# Side-chain changes in a nanobody designed against a DUF3060 protein

The target was a DUF3060 domain-containing protein from Mycolicibacterium.

Target sequence: MAAAGVIALPLALTVGMPGAAAKNGDTHVTGQGIEQTLDCNNSTLFVNGTDIHVNALGTCWAVTVQGSSNVVVADNVINDITVYGYDQTVFYKNGDPLLVDRGRELQMTNQIARVPA

Starting nanobody, numbered sequentially rather than by an antibody scheme: QVQLVESGGGLVQAGGSLRLSCAASGRDSSILAMGWFRQAPGKEREFVAAILLIGGKTYYADSVKGRFTISRDNAKNTVYLQMNSLKPEDTAVYYCAASTLLTFYKREEYVDYWGQGTQVTVSS

Computed backbone of the complex, before any changes:
């Protein structure tokens, strides 16, 4: 038993950055023709390749998709969804991320949409 | 456990139309996609069309693109296949399929649940 008995410091000392969201690194799915179900666990999900299909469970900090013909279905996205390339599809069930479609500037067809669960 | 029941098959003349329905009963919240395969006599079962239950993205075999349309009624838990401009080559038993995989359309081994099938016969 601790003889000092000194107790936890005030939580306020550890929360000095209001508005900062917890981000848990990066998750990468790279290749061709991959299907994967994963827990995003507050990471940024990067999908890079062709014909990749991801069922992203939990919370993604952000989703970035590059290449072509990739499909991501995400439960929750916090910060942003950014798509490069063409024929990309990102569906998300929850969150209010900033939606950025860089393929649109080149008249490429991509789809980023909030969808019901 | 999910059971799939197809309806709407039958005999139709070439150039005609049919609408297939697949009603899903039971529950499996891990199902992500539903669709249709078909099997002509003496041939292997082949993919026809699929729809993702989240977002509604659709996929079609090349042989049916522009003629067949897959759709879904969320309220009735039912998937439809509208088949237009039918050809004798479309004659087959049509099977409803459901899967926990988004890409089940790539291989029939990825299908988790099959219906019993409904016969479509297109006469010339």
């Amino acid at each position: 038993m601790a003889a000092a008995g000194v107790i936890a410091l005030p939580l306020a000392l550890t929360v000095g950055m209001p508005g900062a969201a917890a981000k848990n690194g990066d998750t990468h799915v790279t290749g061709q023709g991959i299907e994967q179900t994963l827990d995003c666990n507050n990471s940024t999900l990067f999908v890079n390749g062709t014909d990749i299909h991801v069922n992203a469970l939990g919370t993604c900090w952000a989703v970035t998709v590059q290449g072509s013909s990739n499909v991501v279905v995400a439960d929750n996205v916090i910060n942003d969804i950014t798509v490069y390339g063409y024929d990309q599809t990102v569906f998300y069930k929850n969150g209010d991320p900033l939606l950025v479609d860089r393929g649109r500037e080149l008249q490429m067809t991509n789809q980023i949409a909030r969808v019901p669960a | 456990q999910v059971q799939l029941v197809e309806s709407g098959g039958g005999l139709v003349q070439a150039g005609g139309s049919l609408r297939l329905s697949c009603a899903a009963s039971g529950r499996d919240s891990s199902i992500l996609a539903m669709g249709w395969f078909r099997q002509a006599p003496g041939k292997e079962r082949e993919f026809v069309a699929a729809i993702l239950l989240i977002g509604g993205k659709t996929y079609y075999a090349d042989s049916v693109k522009g003629r067949f349309t897959i759709s879904r009624d969320n309220a009735k838990n039912t998937v439809y296949l509208q088949m237009n401009s039918l050809k004798p080559e479309d004659t087959a038993v049509y099977y409803c399929a459901a899967s926990t995989l988004l890409t089940f359309y790539k291989r029939e081994e990825y299908v988790d649940y099959w219906g019993q099938g409904t016969q479509v016969t297109v006469s010339s």

Every structure here, and every gain, loss or tie in binding, was computed rather than measured.

Trial 1. The changes L102F and Y105L were made in the binder's CDR3 loop. L102 had made a backbone hydrogen bond to target E35 and rested against target H53 and V73, while Y105 only grazed target D51 and H53. Predicted affinity fell sharply relative to the starting design, which remained the incumbent. The variant could not be placed reliably on the target. Phenylalanine may have been too bulky for the leucine's space, but neither change was isolated.

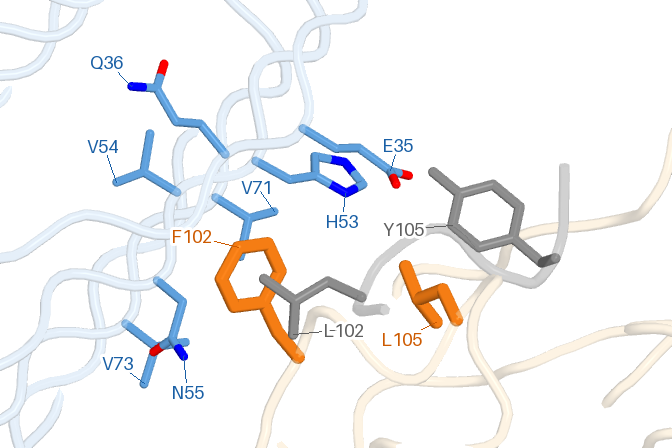
L102F and Y105L, with old side chains in gray, new ones in orange, and target residues including E35, H53 and V73 in blue. In every panel, a dashed line is a polar contact in that particular model; the text follows the consensus of the predictions, so the two can differ.

Trial 2. K57T shortened a CDR2 lysine that lay against the target's strand residues V71 and F91. Computed affinity was far lower than the incumbent's, and the change was dropped. No dependable binding position emerged. Lysine has a long hydrocarbon stem beneath its charge, and threonine probably could not reach the same nonpolar surface.

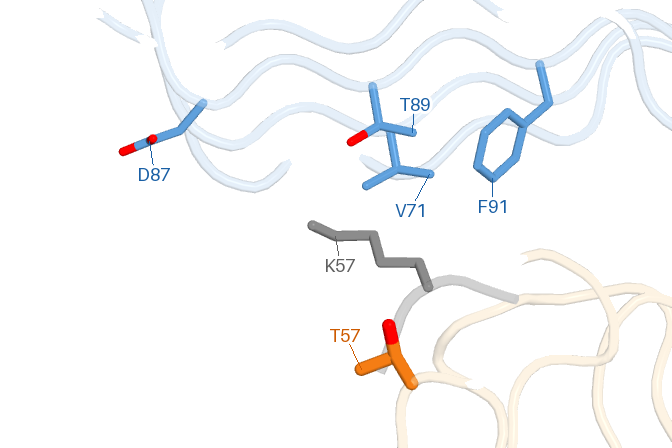
K57T with target V71, D87, T89 and F91.

Trial 3. I54L in CDR2 was combined with L101I in CDR3. I54 had touched target V73 and K93, and L101 had leaned on target E35. The incumbent was predicted to be much the better binder, and it stayed. The variant's docking was uncertain. Both swaps preserved size and hydrophobicity while moving a branch point, suggesting that shape mattered at one or both positions.

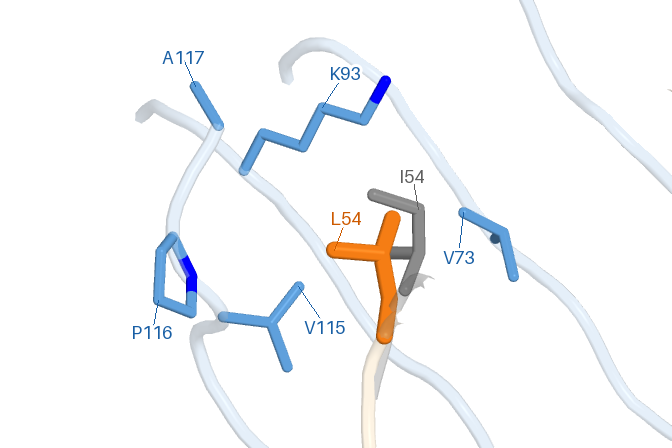
I54L with target residues including V73, K93 and V115.

Trial 4. Y59D replaced a CDR2 tyrosine that hydrogen-bonded to target H53. Binding was expected to be severely compromised, so tyrosine was retained. The modelled complex was too uncertain to give contacts. Aspartate can accept hydrogen bonds, but it was probably too short to reach the histidine.

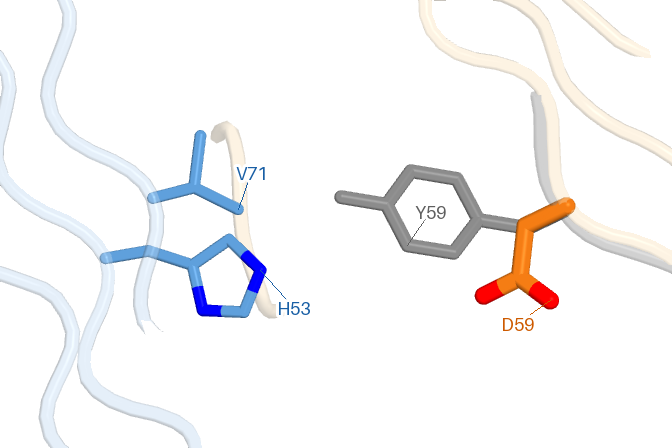
Y59D, overlaid on the earlier design's pose, with target H53 and V71.

Trial 5. G55W and L101N altered a CDR2 glycine that brushed target F91 and V115, and the leucine beside target E35. The predicted interface was far less stable, and neither change was kept. No convincing arrangement of the chains was found. Tryptophan might have crowded the loop, or polar asparagine might have packed poorly; the trial could not separate these explanations.

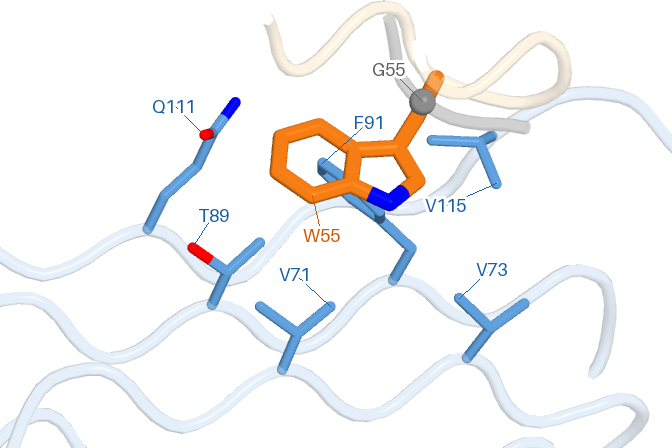
G55W, overlaid on the earlier design's pose, with target residues including F91 and V115.

Trial 6. L52P and I54V both fell in CDR2. L52 had made marginal contact with target V71, while I54 sat against target V73 and K93. The variant was predicted to bind far worse and was set aside. Its placement was unresolved. Proline may have distorted the backbone, or the smaller valine may have left a gap.

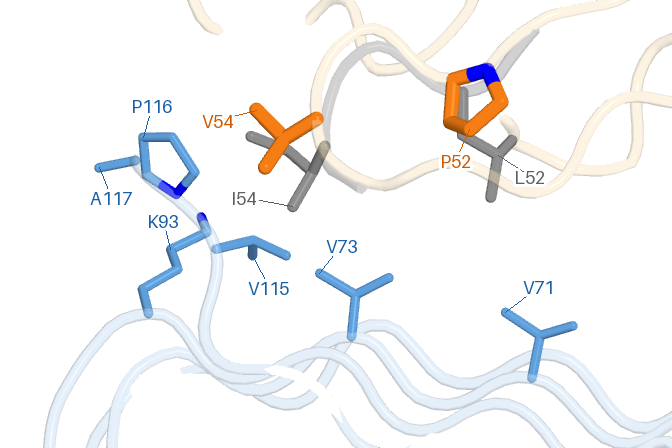
I54V and L52P, overlaid on the earlier design's pose, with target residues including V71, V73 and K93.

Trial 7. T103Y enlarged a CDR3 threonine that hydrogen-bonded to target E35 through both backbone and side chain, and nestled against target E35 and H53. Modelled affinity dropped steeply, leaving the incumbent in place. There was no trustworthy complex to inspect. Tyrosine also has a hydroxyl, but carries it beyond a large ring that probably did not fit here.

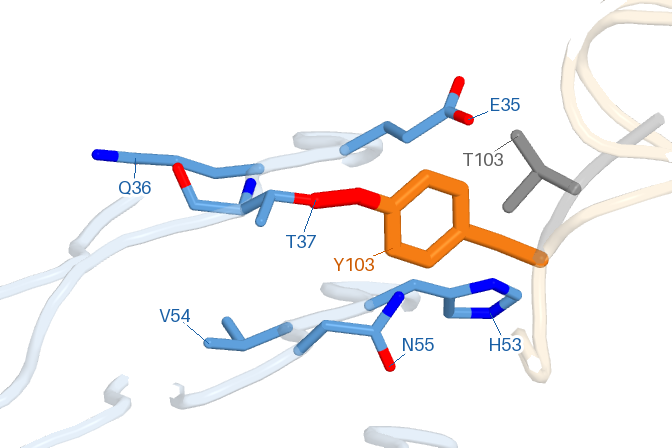
T103Y with target residues including E35, H53 and N55.

Trial 8. L101I was now made alone, at the leucine resting on target E35. Predicted affinity was far below the incumbent's, and the change was discarded. The binder found no well-defined position. Isoleucine branches right beside the backbone, which may have disturbed this stretch of CDR3. This change was sufficient to account for trial 3, leaving the effect of I54L unknown.

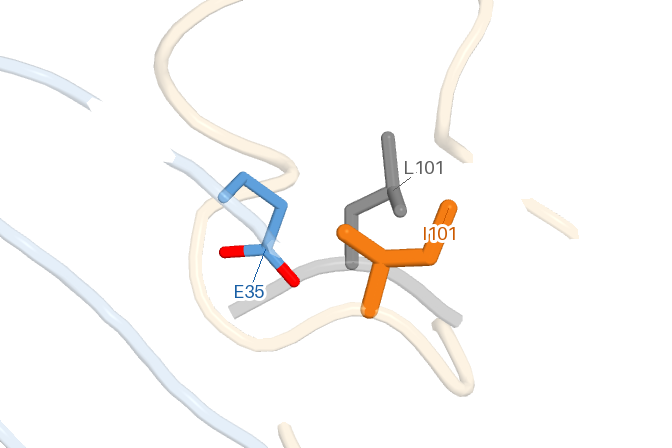
L101I with target E35.

Trial 9. G56D added an acidic side chain at a CDR2 glycine that had no persistent contact with the target. The variant was predicted to outperform the starting design by a wide margin, and it became the incumbent. D56 made no lasting contact either, so the contacts did not explain the gain. One possibility was that replacing flexible glycine steadied the loop in a shape suited to binding.

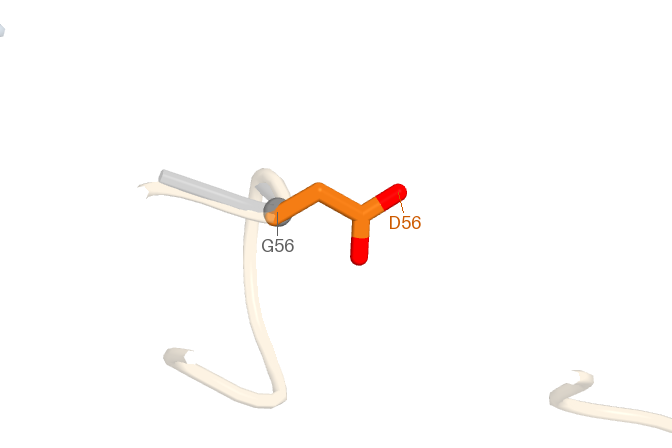
G56D, with no target residue near enough to be drawn.

Trial 10. L101M and T103S were added to the G56D design. L101 had lain against target E35, while T103 hydrogen-bonded to that glutamate and touched target H53. Binding was expected to improve, and both changes were carried forward. M101 and S103 preserved those contacts. Elsewhere, binder Y105 gained a hydrogen bond to target H53, and binder K106 gained one to the backbone of target D51. The unbranched replacements may have let CDR3 settle more closely, although neither could be credited alone.

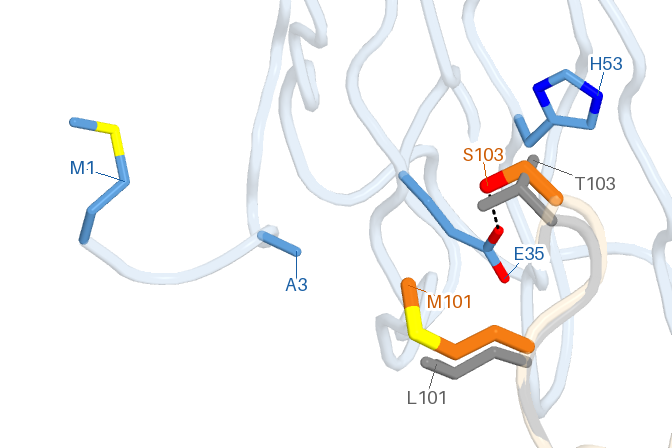
T103S and L101M with target M1, A3, E35 and H53.

Trial 11. S103N replaced the new serine, which hydrogen-bonded to target E35 and sat against target H53. The modelled interface was much less stable, so serine stayed. The variant had no reliable bound arrangement. Asparagine is polar too, but longer and differently shaped. Together with T103Y, this suggested that the position needed a small side chain with its hydroxyl near the backbone.

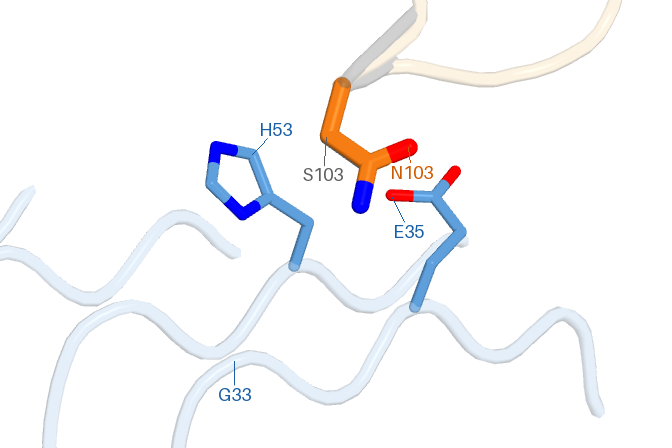
S103N with target G33, E35 and H53.

Trial 12. M101Y put an aromatic ring in place of the methionine lying against target E35. The variant was predicted to bind about equally well, and the incumbent was retained. Y101 still touched target E35. Binder I54 gained contact with target V115, while binder K106 lost its hydrogen bond to the backbone of target D51, perhaps an even trade. Bulk seemed easier to accommodate here than isoleucine's early branch, though isoleucine had been tried only in the starting design.

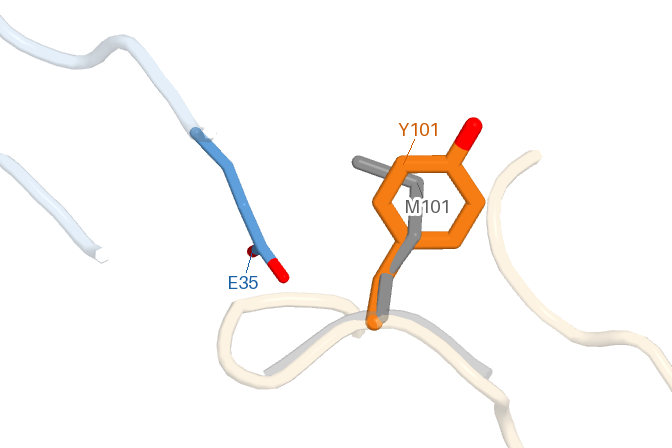
M101Y with target E35.

Trial 13. L32H in CDR1 was paired with I54L. L32 had rested on target N55, and I54 on target V73 and K93. The incumbent was computed to be the better binder, and both changes were dropped. Yet the old contacts survived, H32 added a hydrogen bond to target N55, and L54 also reached target V115. The contacts therefore did not explain the loss. Stripping water from histidine may have cost more than its bond returned, or leucine may have fitted less comfortably.

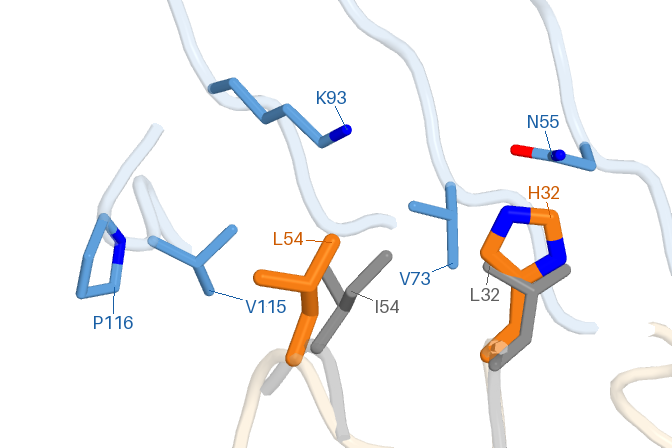
I54L and L32H with target residues including N55, V73, K93 and V115.

Trial 14. D112A removed the charge of a CDR3 aspartate that had no sustained contact with the target. Predicted binding was essentially untouched, and the change was not adopted. A112 likewise had no steady partner, suggesting that this side chain contributed little to recognition.

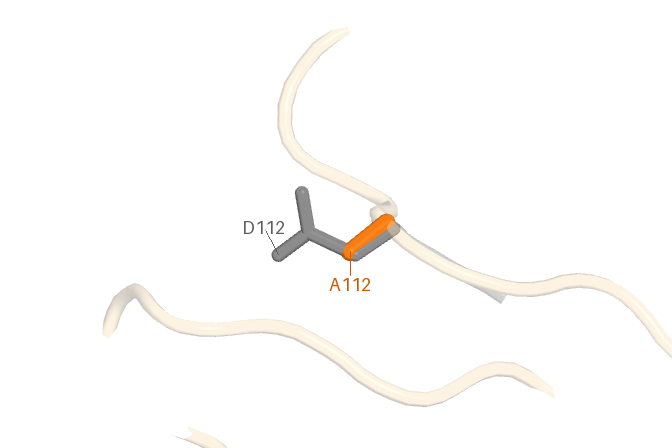
D112A, with no target residue close enough to appear.

Trial 15. Y59L and L102F changed residues that shared target H53 as a partner. Y59 had hydrogen-bonded to it, while L102 fitted against target E35, H53 and V73 and made a backbone hydrogen bond to the glutamate. The interface was predicted to be far less stable, and the incumbent stood. No credible docking was obtained. Leucine could not supply tyrosine's hydroxyl, and phenylalanine again came under suspicion of crowding, but neither change had been tested alone.

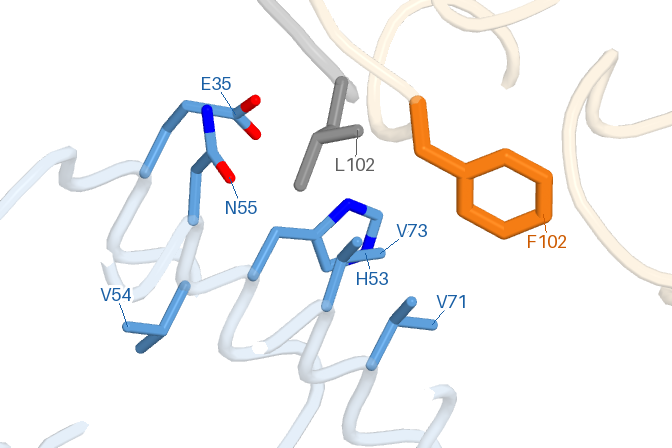
L102F with target residues including E35, H53, N55 and V73.

Trial 16. Y105W enlarged the CDR3 tyrosine that had hydrogen-bonded to target H53 since trial 10. Predicted affinity rose, and this variant became the incumbent. W105 lost that bond and had no consistent target contact, so its contacts offered no explanation. The larger ring might have supported the loop from within the binder.

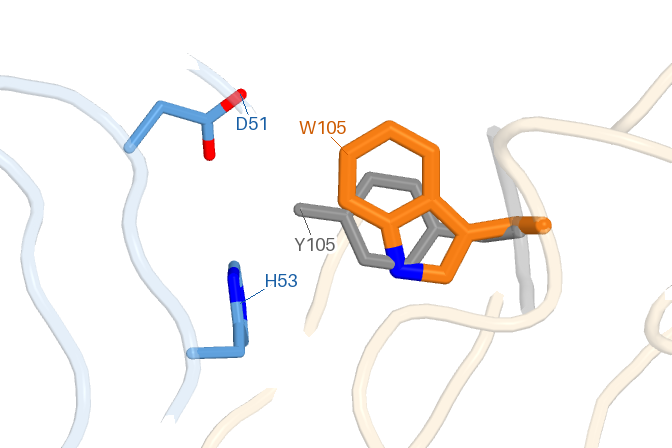
Y105W with target D51 and H53.

The best design overall carried G56D, L101M, T103S and Y105W, and was predicted to bind far better than the starting nanobody, with a confidently modelled interface.

Final sequence: QVQLVESGGGLVQAGGSLRLSCAASGRDSSILAMGWFRQAPGKEREFVAAILLIGDKTYYADSVKGRFTISRDNAKNTVYLQMNSLKPEDTAVYYCAASTMLSFWKREEYVDYWGQGTQVTVSS

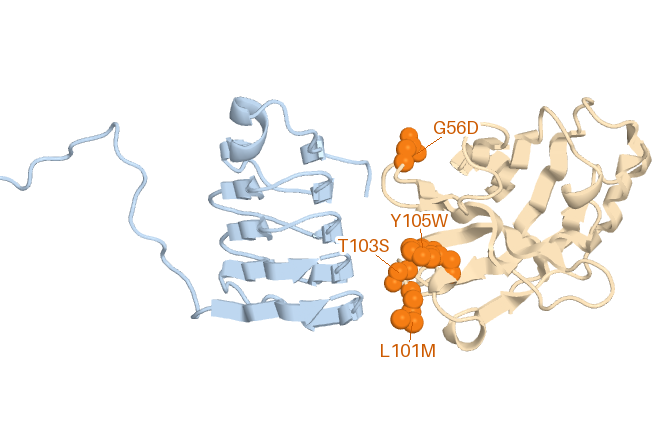
The whole final complex, with the target in pale blue, the binder in pale orange, and side chains that differ from the start as orange spheres.

Against this target, the predictions favored a CDR3 fitted closely to the strand residues E35 and H53. Binder positions 102 and 103 held target E35 through backbone hydrogen bonds. Leucine at 102 also covered target H53, N55 and V73, while 103 called for a small hydroxyl side chain, serine or threonine. Position 101 accepted leucine, methionine or tyrosine, none of which branches beside the backbone. Binder K106 supplied a positive charge for a salt bridge with target D51 and hydrogen-bonded to the backbone of target G33 and D51.

In CDR2, the predictions favored nonpolar packing and side chains with reach. In the final model, I54 lay against target V73, K93 and V115, the long K57 touched target F91 and formed a salt bridge with target D87, and Y59 both packed against and hydrogen-bonded to target H53. From CDR1, L32 covered target N55. Aspartate at 56 and tryptophan at 105 were also favored despite lacking steady target contacts, perhaps because they supported the loops.

The predictions argued most clearly against shortening binder K57 to threonine or Y59 to aspartate, placing isoleucine at 101, and enlarging 103 to asparagine or tyrosine. L102F and the changes at 32, 52, 54 and 55 were disfavored only in pairs, so their individual costs remained uncertain.